Q: The target is the beta subunit of a bacterial aromatic-ring-hydroxylating dioxygenase.

Target sequence: MIKREIAEDFLYMEARLIDQRKFCDWLELFTKDGIYWLPINENSKPKDHLSLIYDDDLRRRERIRRLELSPPSQAPFSSTLHVVSNVEVEAGDDDHDVVLHSVQMVYEIRGGDDRQFELGDARIFAARAEHRLRLHDTNWKIVLKRMVLLNRHIPIPNLTFII

Starting nanobody, numbered sequentially: QVQLQESGGGLVQAGGSLKLSCTASGLDIIRYTMGWFRQIARKKREFVASIMPIVGSTNYLDSVKGRFIISRDDAKNTLYLQMNSLKPEDTAVYYCAAKRMGFLKIEVEEVDYWGQGTQVTVSS

A: All structures and outcomes here come from predictions of the interface, not from measurements.

Q: With the starting nanobody as the reference, what does I54→S do in its CDR2?

A: The modelled interface deteriorates sharply. I54 lies against the target's I6, F10 and W140 and makes a backbone-to-backbone hydrogen bond with W140. With serine, no reliable binding position emerges. A small polar side chain probably cannot fill this hydrophobic patch.

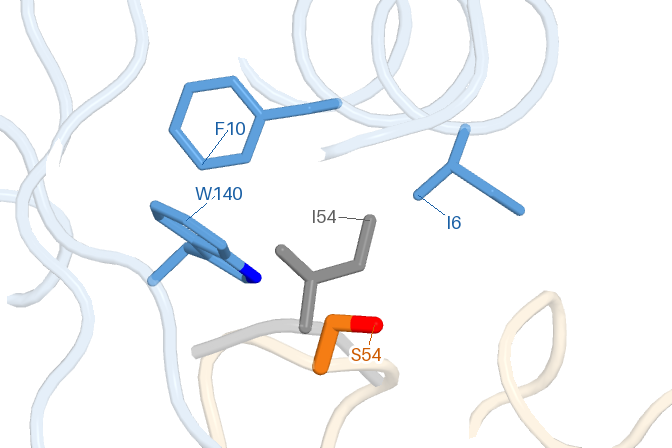
I54→S overlaid on the reference pose near target I6, F10 and W140, with the old side chain gray, the new one orange and target residues blue. These views use one predicted model apiece and draw its polar contacts as dashes; the text goes by what most predictions agree on, which may be fewer bonds.

Q: And F103→M, in CDR3?

A: Predicted binding is essentially unchanged, so the reference stays. Phenylalanine rests against the target's R16, L17, Q20 and K22, while methionine keeps only K22, and the binder's I54 loses its packing with W140. The contacts do not explain why this costs so little, but the ring seems dispensable.

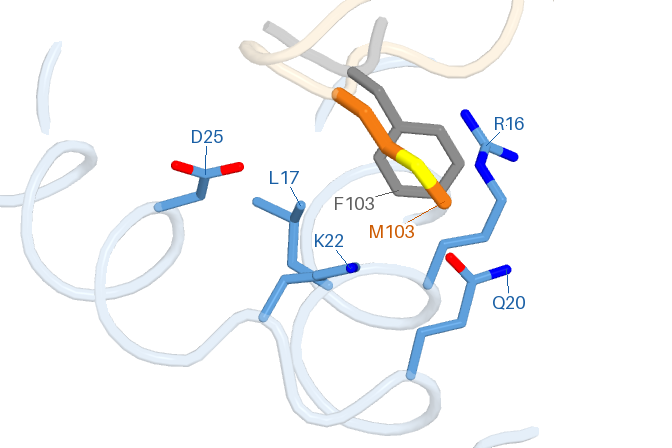
F103→M with target R16, L17, Q20, K22 and D25.

Q: What about V55→Y and G56→E in CDR2, together with F103→L?

A: This variant is a far poorer predicted binder and cannot be placed with confidence. In the reference, V55 sits against the target's F10 and L29, and G56 grazes its N139. Larger side chains could crowd CDR2, but the effects of the three edits cannot be separated.

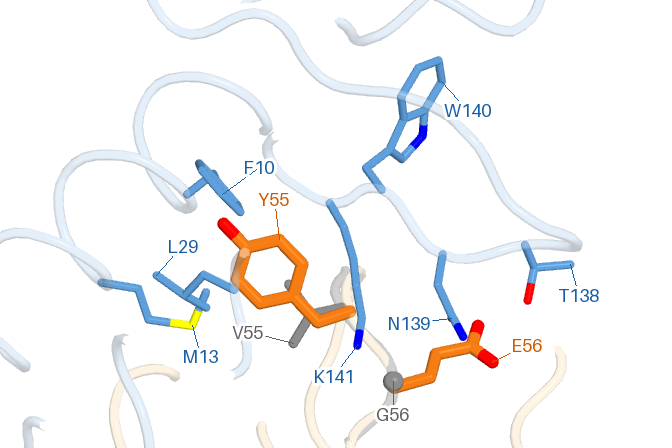
V55→Y and G56→E overlaid on the reference pose near target F10, L29, N139 and W140.

Q: How does R31→F fare in CDR1?

A: It is strongly disfavored by the calculation. Arginine forms a salt bridge with the target's D9, while the phenylalanine variant has no dependable pose. An uncharged ring cannot pair with a carboxylate, which may explain the loss.

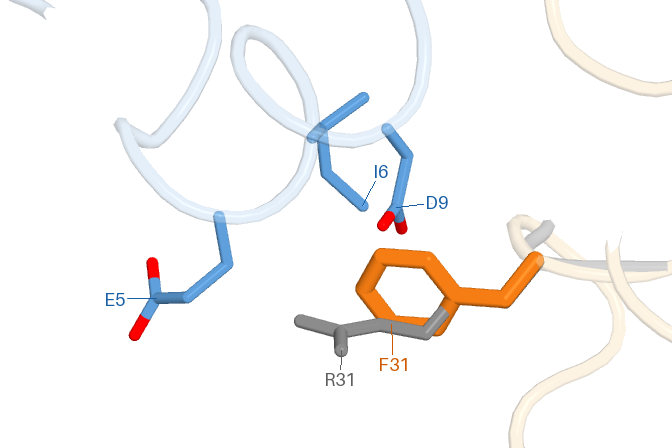
R31→F overlaid on the reference pose near target E5, I6 and D9.

Q: Suppose R31→Y is combined with S57→T in CDR2 and R100→K in CDR3?

A: The predicted effect is strongly negative, with no trustworthy pose. In the reference, S57 only brushes the target's E28 and K141, and R100 has no stable partner. Removing the arginine that pairs with D9 is a plausible cause, given R31→F, though the other edits may contribute.

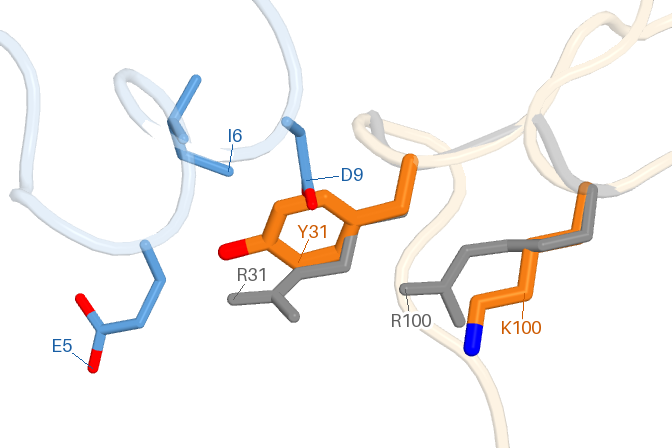
R31→Y and R100→K overlaid on the reference pose near target E5, I6 and D9.

Q: What does V55→I do alone?

A: Predicted binding is much weaker. Valine meets the target's F10 and L29, but isoleucine leaves the binder's placement uncertain. The two differ by just one methylene group, suggesting that this site has little spare room.

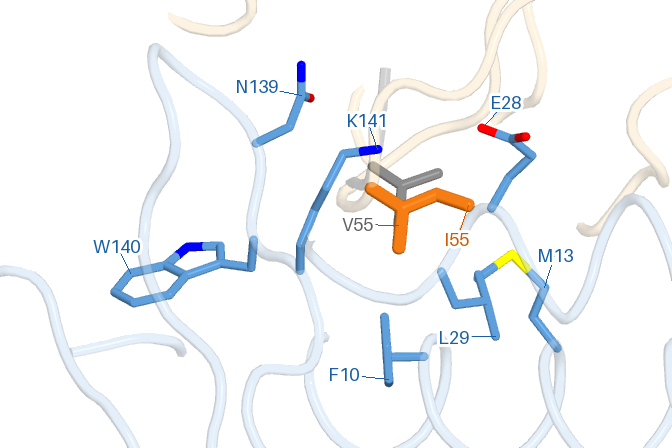
V55→I with target F10, M13, L29 and W140.

Q: And G102→P, in CDR3?

A: The modelled interface improves, and this variant becomes the reference. Glycine only skims the target's M13 and R16, whereas proline settles against M13. The binder's I54 also gains contact with M13, and S57 with E28, although M52 leaves M13 and M101 loses its backbone hydrogen bond to R16. Proline probably adds nonpolar surface while stiffening the loop.

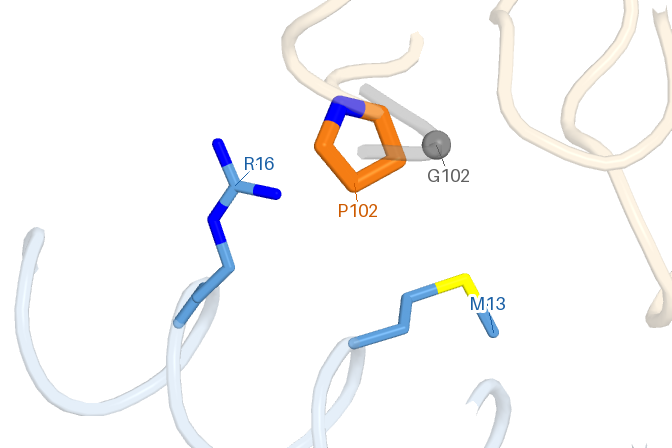
G102→P with target M13 and R16.

Q: What happens with P53→L, in CDR2?

A: It makes a much poorer predicted binder. Proline rests on the target's M13, but leucine only grazes T138 and N139. The binder's I54, V55 and S57 lose packing with D9, K141 and E28, respectively, despite new hydrogen bonds from framework R72 to the target's T138 and N139. Proline may hold CDR2 in the shape its neighbors need.

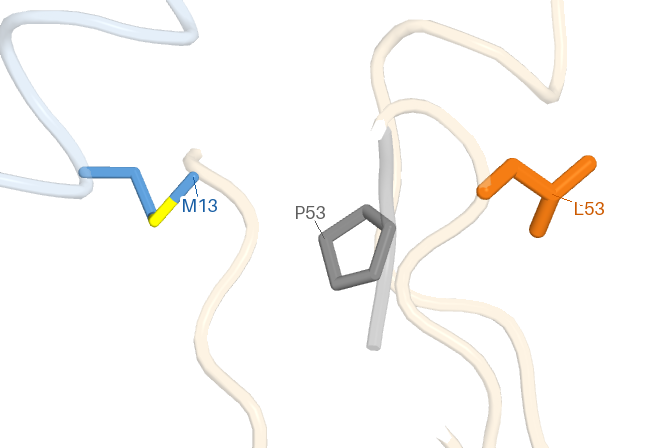
P53→L with target M13.

Q: How about L104→V, in CDR3?

A: The calculation disfavors it heavily. The backbone of L104 hydrogen-bonds to the target's D25. Valine touches D25 without that bond, and the binder's I54 loses contact with M13. Branching close to the backbone may shift the loop out of bonding position.

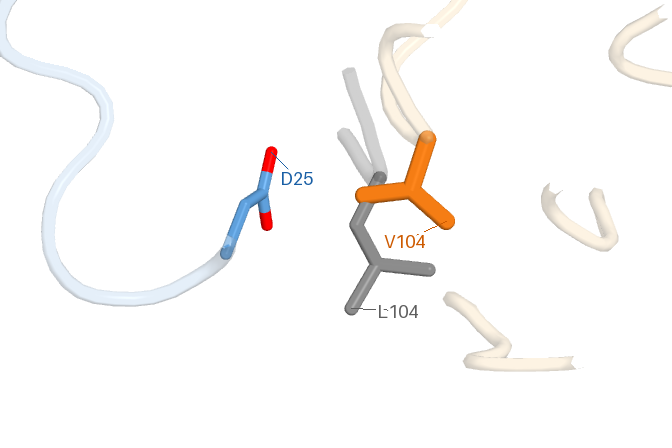
L104→V with target D25.

Q: What does V55→I do now that P102 is present?

A: The predicted effect is again strongly negative. Valine here contacts the target's K141 as well as F10 and L29, and isoleucine yields no reliable pose. The same result in both backgrounds supports a tight size limit.

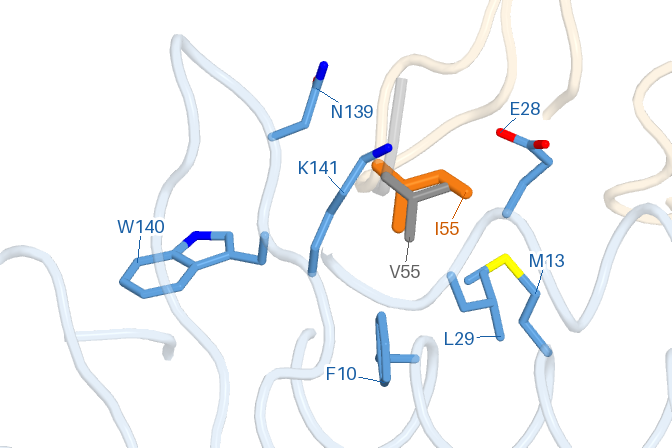
V55→I with target F10, L29, W140 and K141.

Q: And F103→Q?

A: Predicted binding is weaker. Phenylalanine contacts the target's L17, Q20 and K22, while glutamine meets K22 and D25. The binder's M101 and P102 pick up Q20 and L17, but I54 loses its contact with I6 and its backbone bond to W140. Since methionine is tolerated in the starting design, nonpolar character may matter more here than aromaticity.

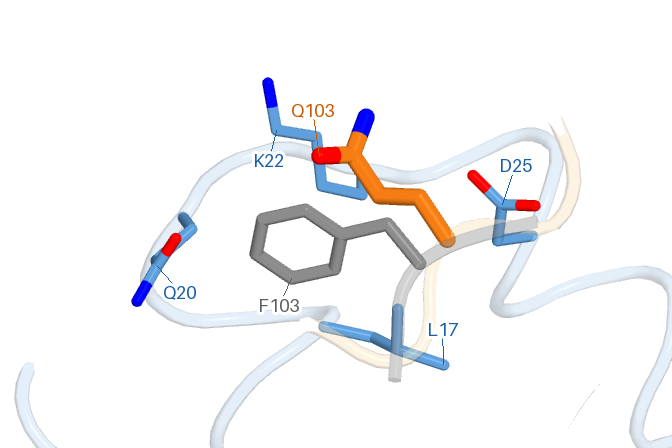
F103→Q with target L17, Q20, K22 and D25.

Q: What comes of M101→L, E107→K and V111→A together, all in CDR3?

A: The calculation favors this variant, which becomes the new reference. Leucine lies against the target's R16 just as methionine does, and positions 107 and 111 make no lasting contact before or after. The gains appear elsewhere: the binder's R31 reaches I6, M52 meets E28, and R72 hydrogen-bonds to N139. The binder may seat slightly differently, but no single edit can be credited.

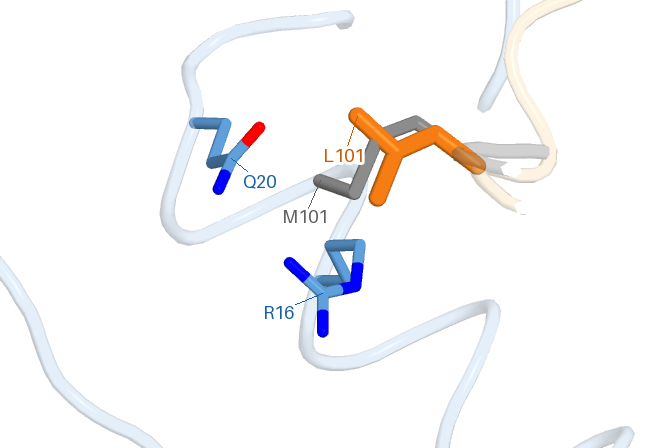
M101→L with target R16 and Q20.

Q: What about I54→K?

A: Predicted binding is far weaker. Isoleucine now nestles among the target's I6, D9, F10, M13 and W140, with its backbone bond to W140 intact. The lysine variant has no convincing pose. Although D9 is close, burying a charge in such nonpolar surroundings is probably too costly.

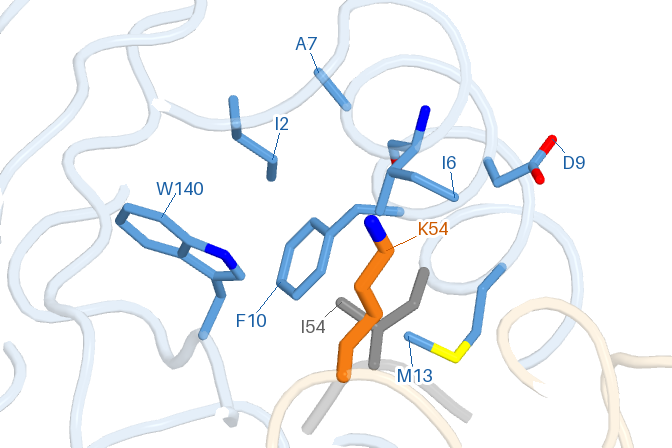
I54→K overlaid on the reference pose near target I6, D9, F10, M13 and W140.

Q: And S57→L?

A: The modelled interface deteriorates. Serine in this reference hydrogen-bonds to the target's E28, including its backbone, and to K141. Leucine trades those bonds for packing against D25, E28 and L29. The binder's R100 gains a salt bridge with D9, but M52, V55 and R72 lose their links to E28, K141 and N139, respectively. A small hydroxyl seems to suit this polar spot better than hydrophobic bulk.

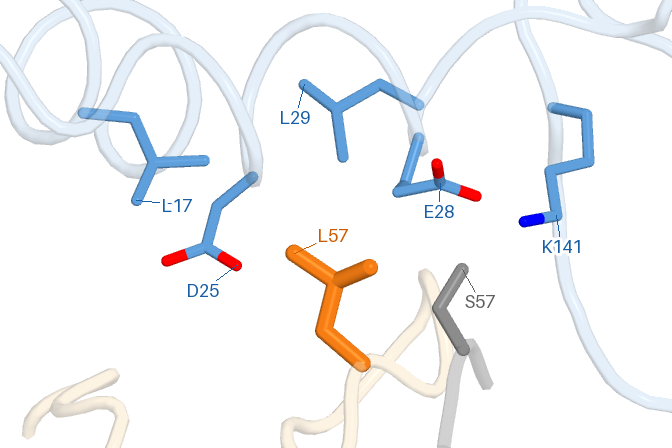
S57→L with target D25, E28, L29 and K141.

Q: How does I54→D fare?

A: This is a far poorer predicted binder, with no credible placement. Aspartate would put a negative charge beside the target's D9 and remove the hydrocarbon that fits among I6, F10, M13 and W140. Together with serine and lysine, it suggests that this position needs a hydrophobic side chain.

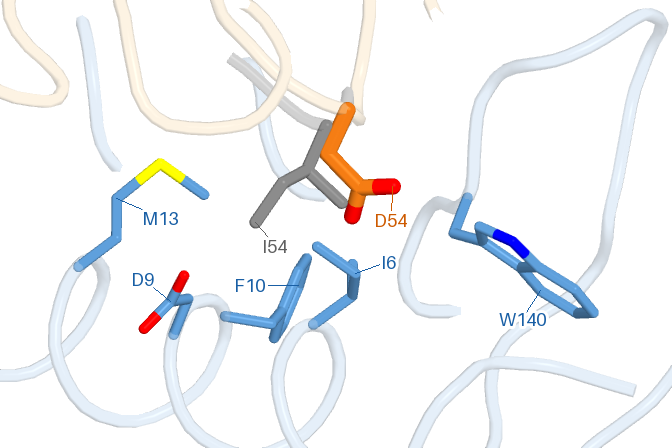
I54→D overlaid on the reference pose near target I6, D9, F10, M13 and W140.

Q: What does K99→N do in CDR3?

A: The predicted effect is positive, and the edit is kept. Neither lysine nor asparagine makes a persistent contact with the target, so the contacts do not explain the gain. An indirect effect on loop shape is possible.

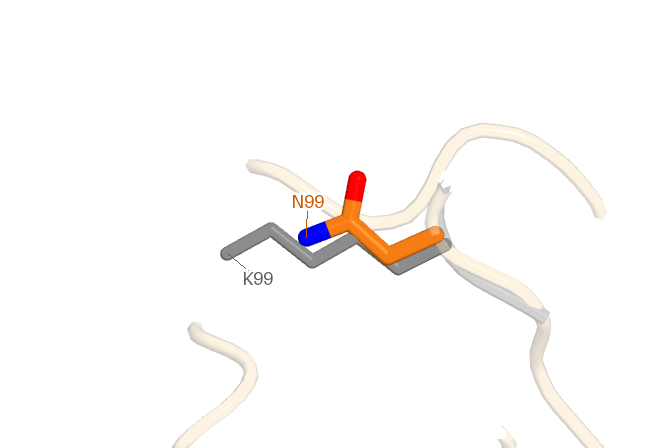
K99→N, with no target residue close enough to be drawn.

Q: Which design is best overall?

A: The one carrying K99→N, M101→L, G102→P, E107→K and V111→A. Its modelled interface is confident and far better than that of the starting design.

Final sequence: QVQLQESGGGLVQAGGSLKLSCTASGLDIIRYTMGWFRQIARKKREFVASIMPIVGSTNYLDSVKGRFIISRDDAKNTLYLQMNSLKPEDTAVYYCAANRLPFLKIKVEEADYWGQGTQVTVSS

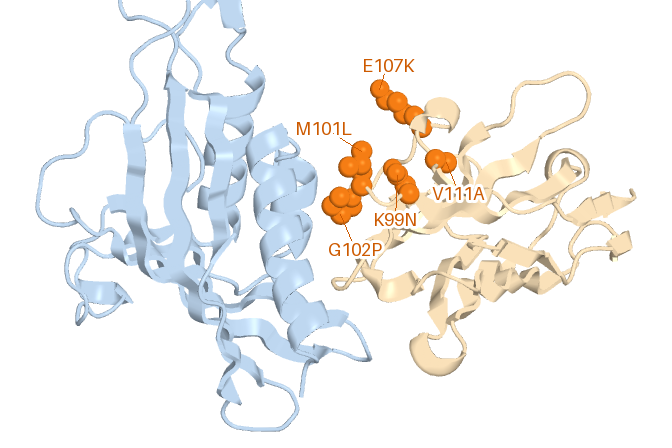
The final complex, with the target pale blue, the binder pale orange and the side chains that differ from the start as orange spheres.

Q: What does this target want from a binder?

A: The predictions favor a closely fitted hydrophobic CDR2. The binder's I54 fills the patch around the target's I6, F10, M13 and W140 and bonds to the W140 backbone, while the compact V55 meets F10 and L29, and P53 rests on M13. Around this core, they favor a positive R31 opposite the target's D9 and a small hydrogen-bonding S57 at E28 and K141.

In CDR3, they favor proline at 102 against the target's M13 and R16, a nonpolar side chain at 103 near L17, Q20 and K22, and leucine at 104 with its backbone bonded to D25. Positions away from the contact surface, such as 99, can matter too.

The calculations argue against polar or charged residues at 54, extra bulk at 55, aromatics at 31, leucine at 53 or 57, glutamine at 103 and valine at 104.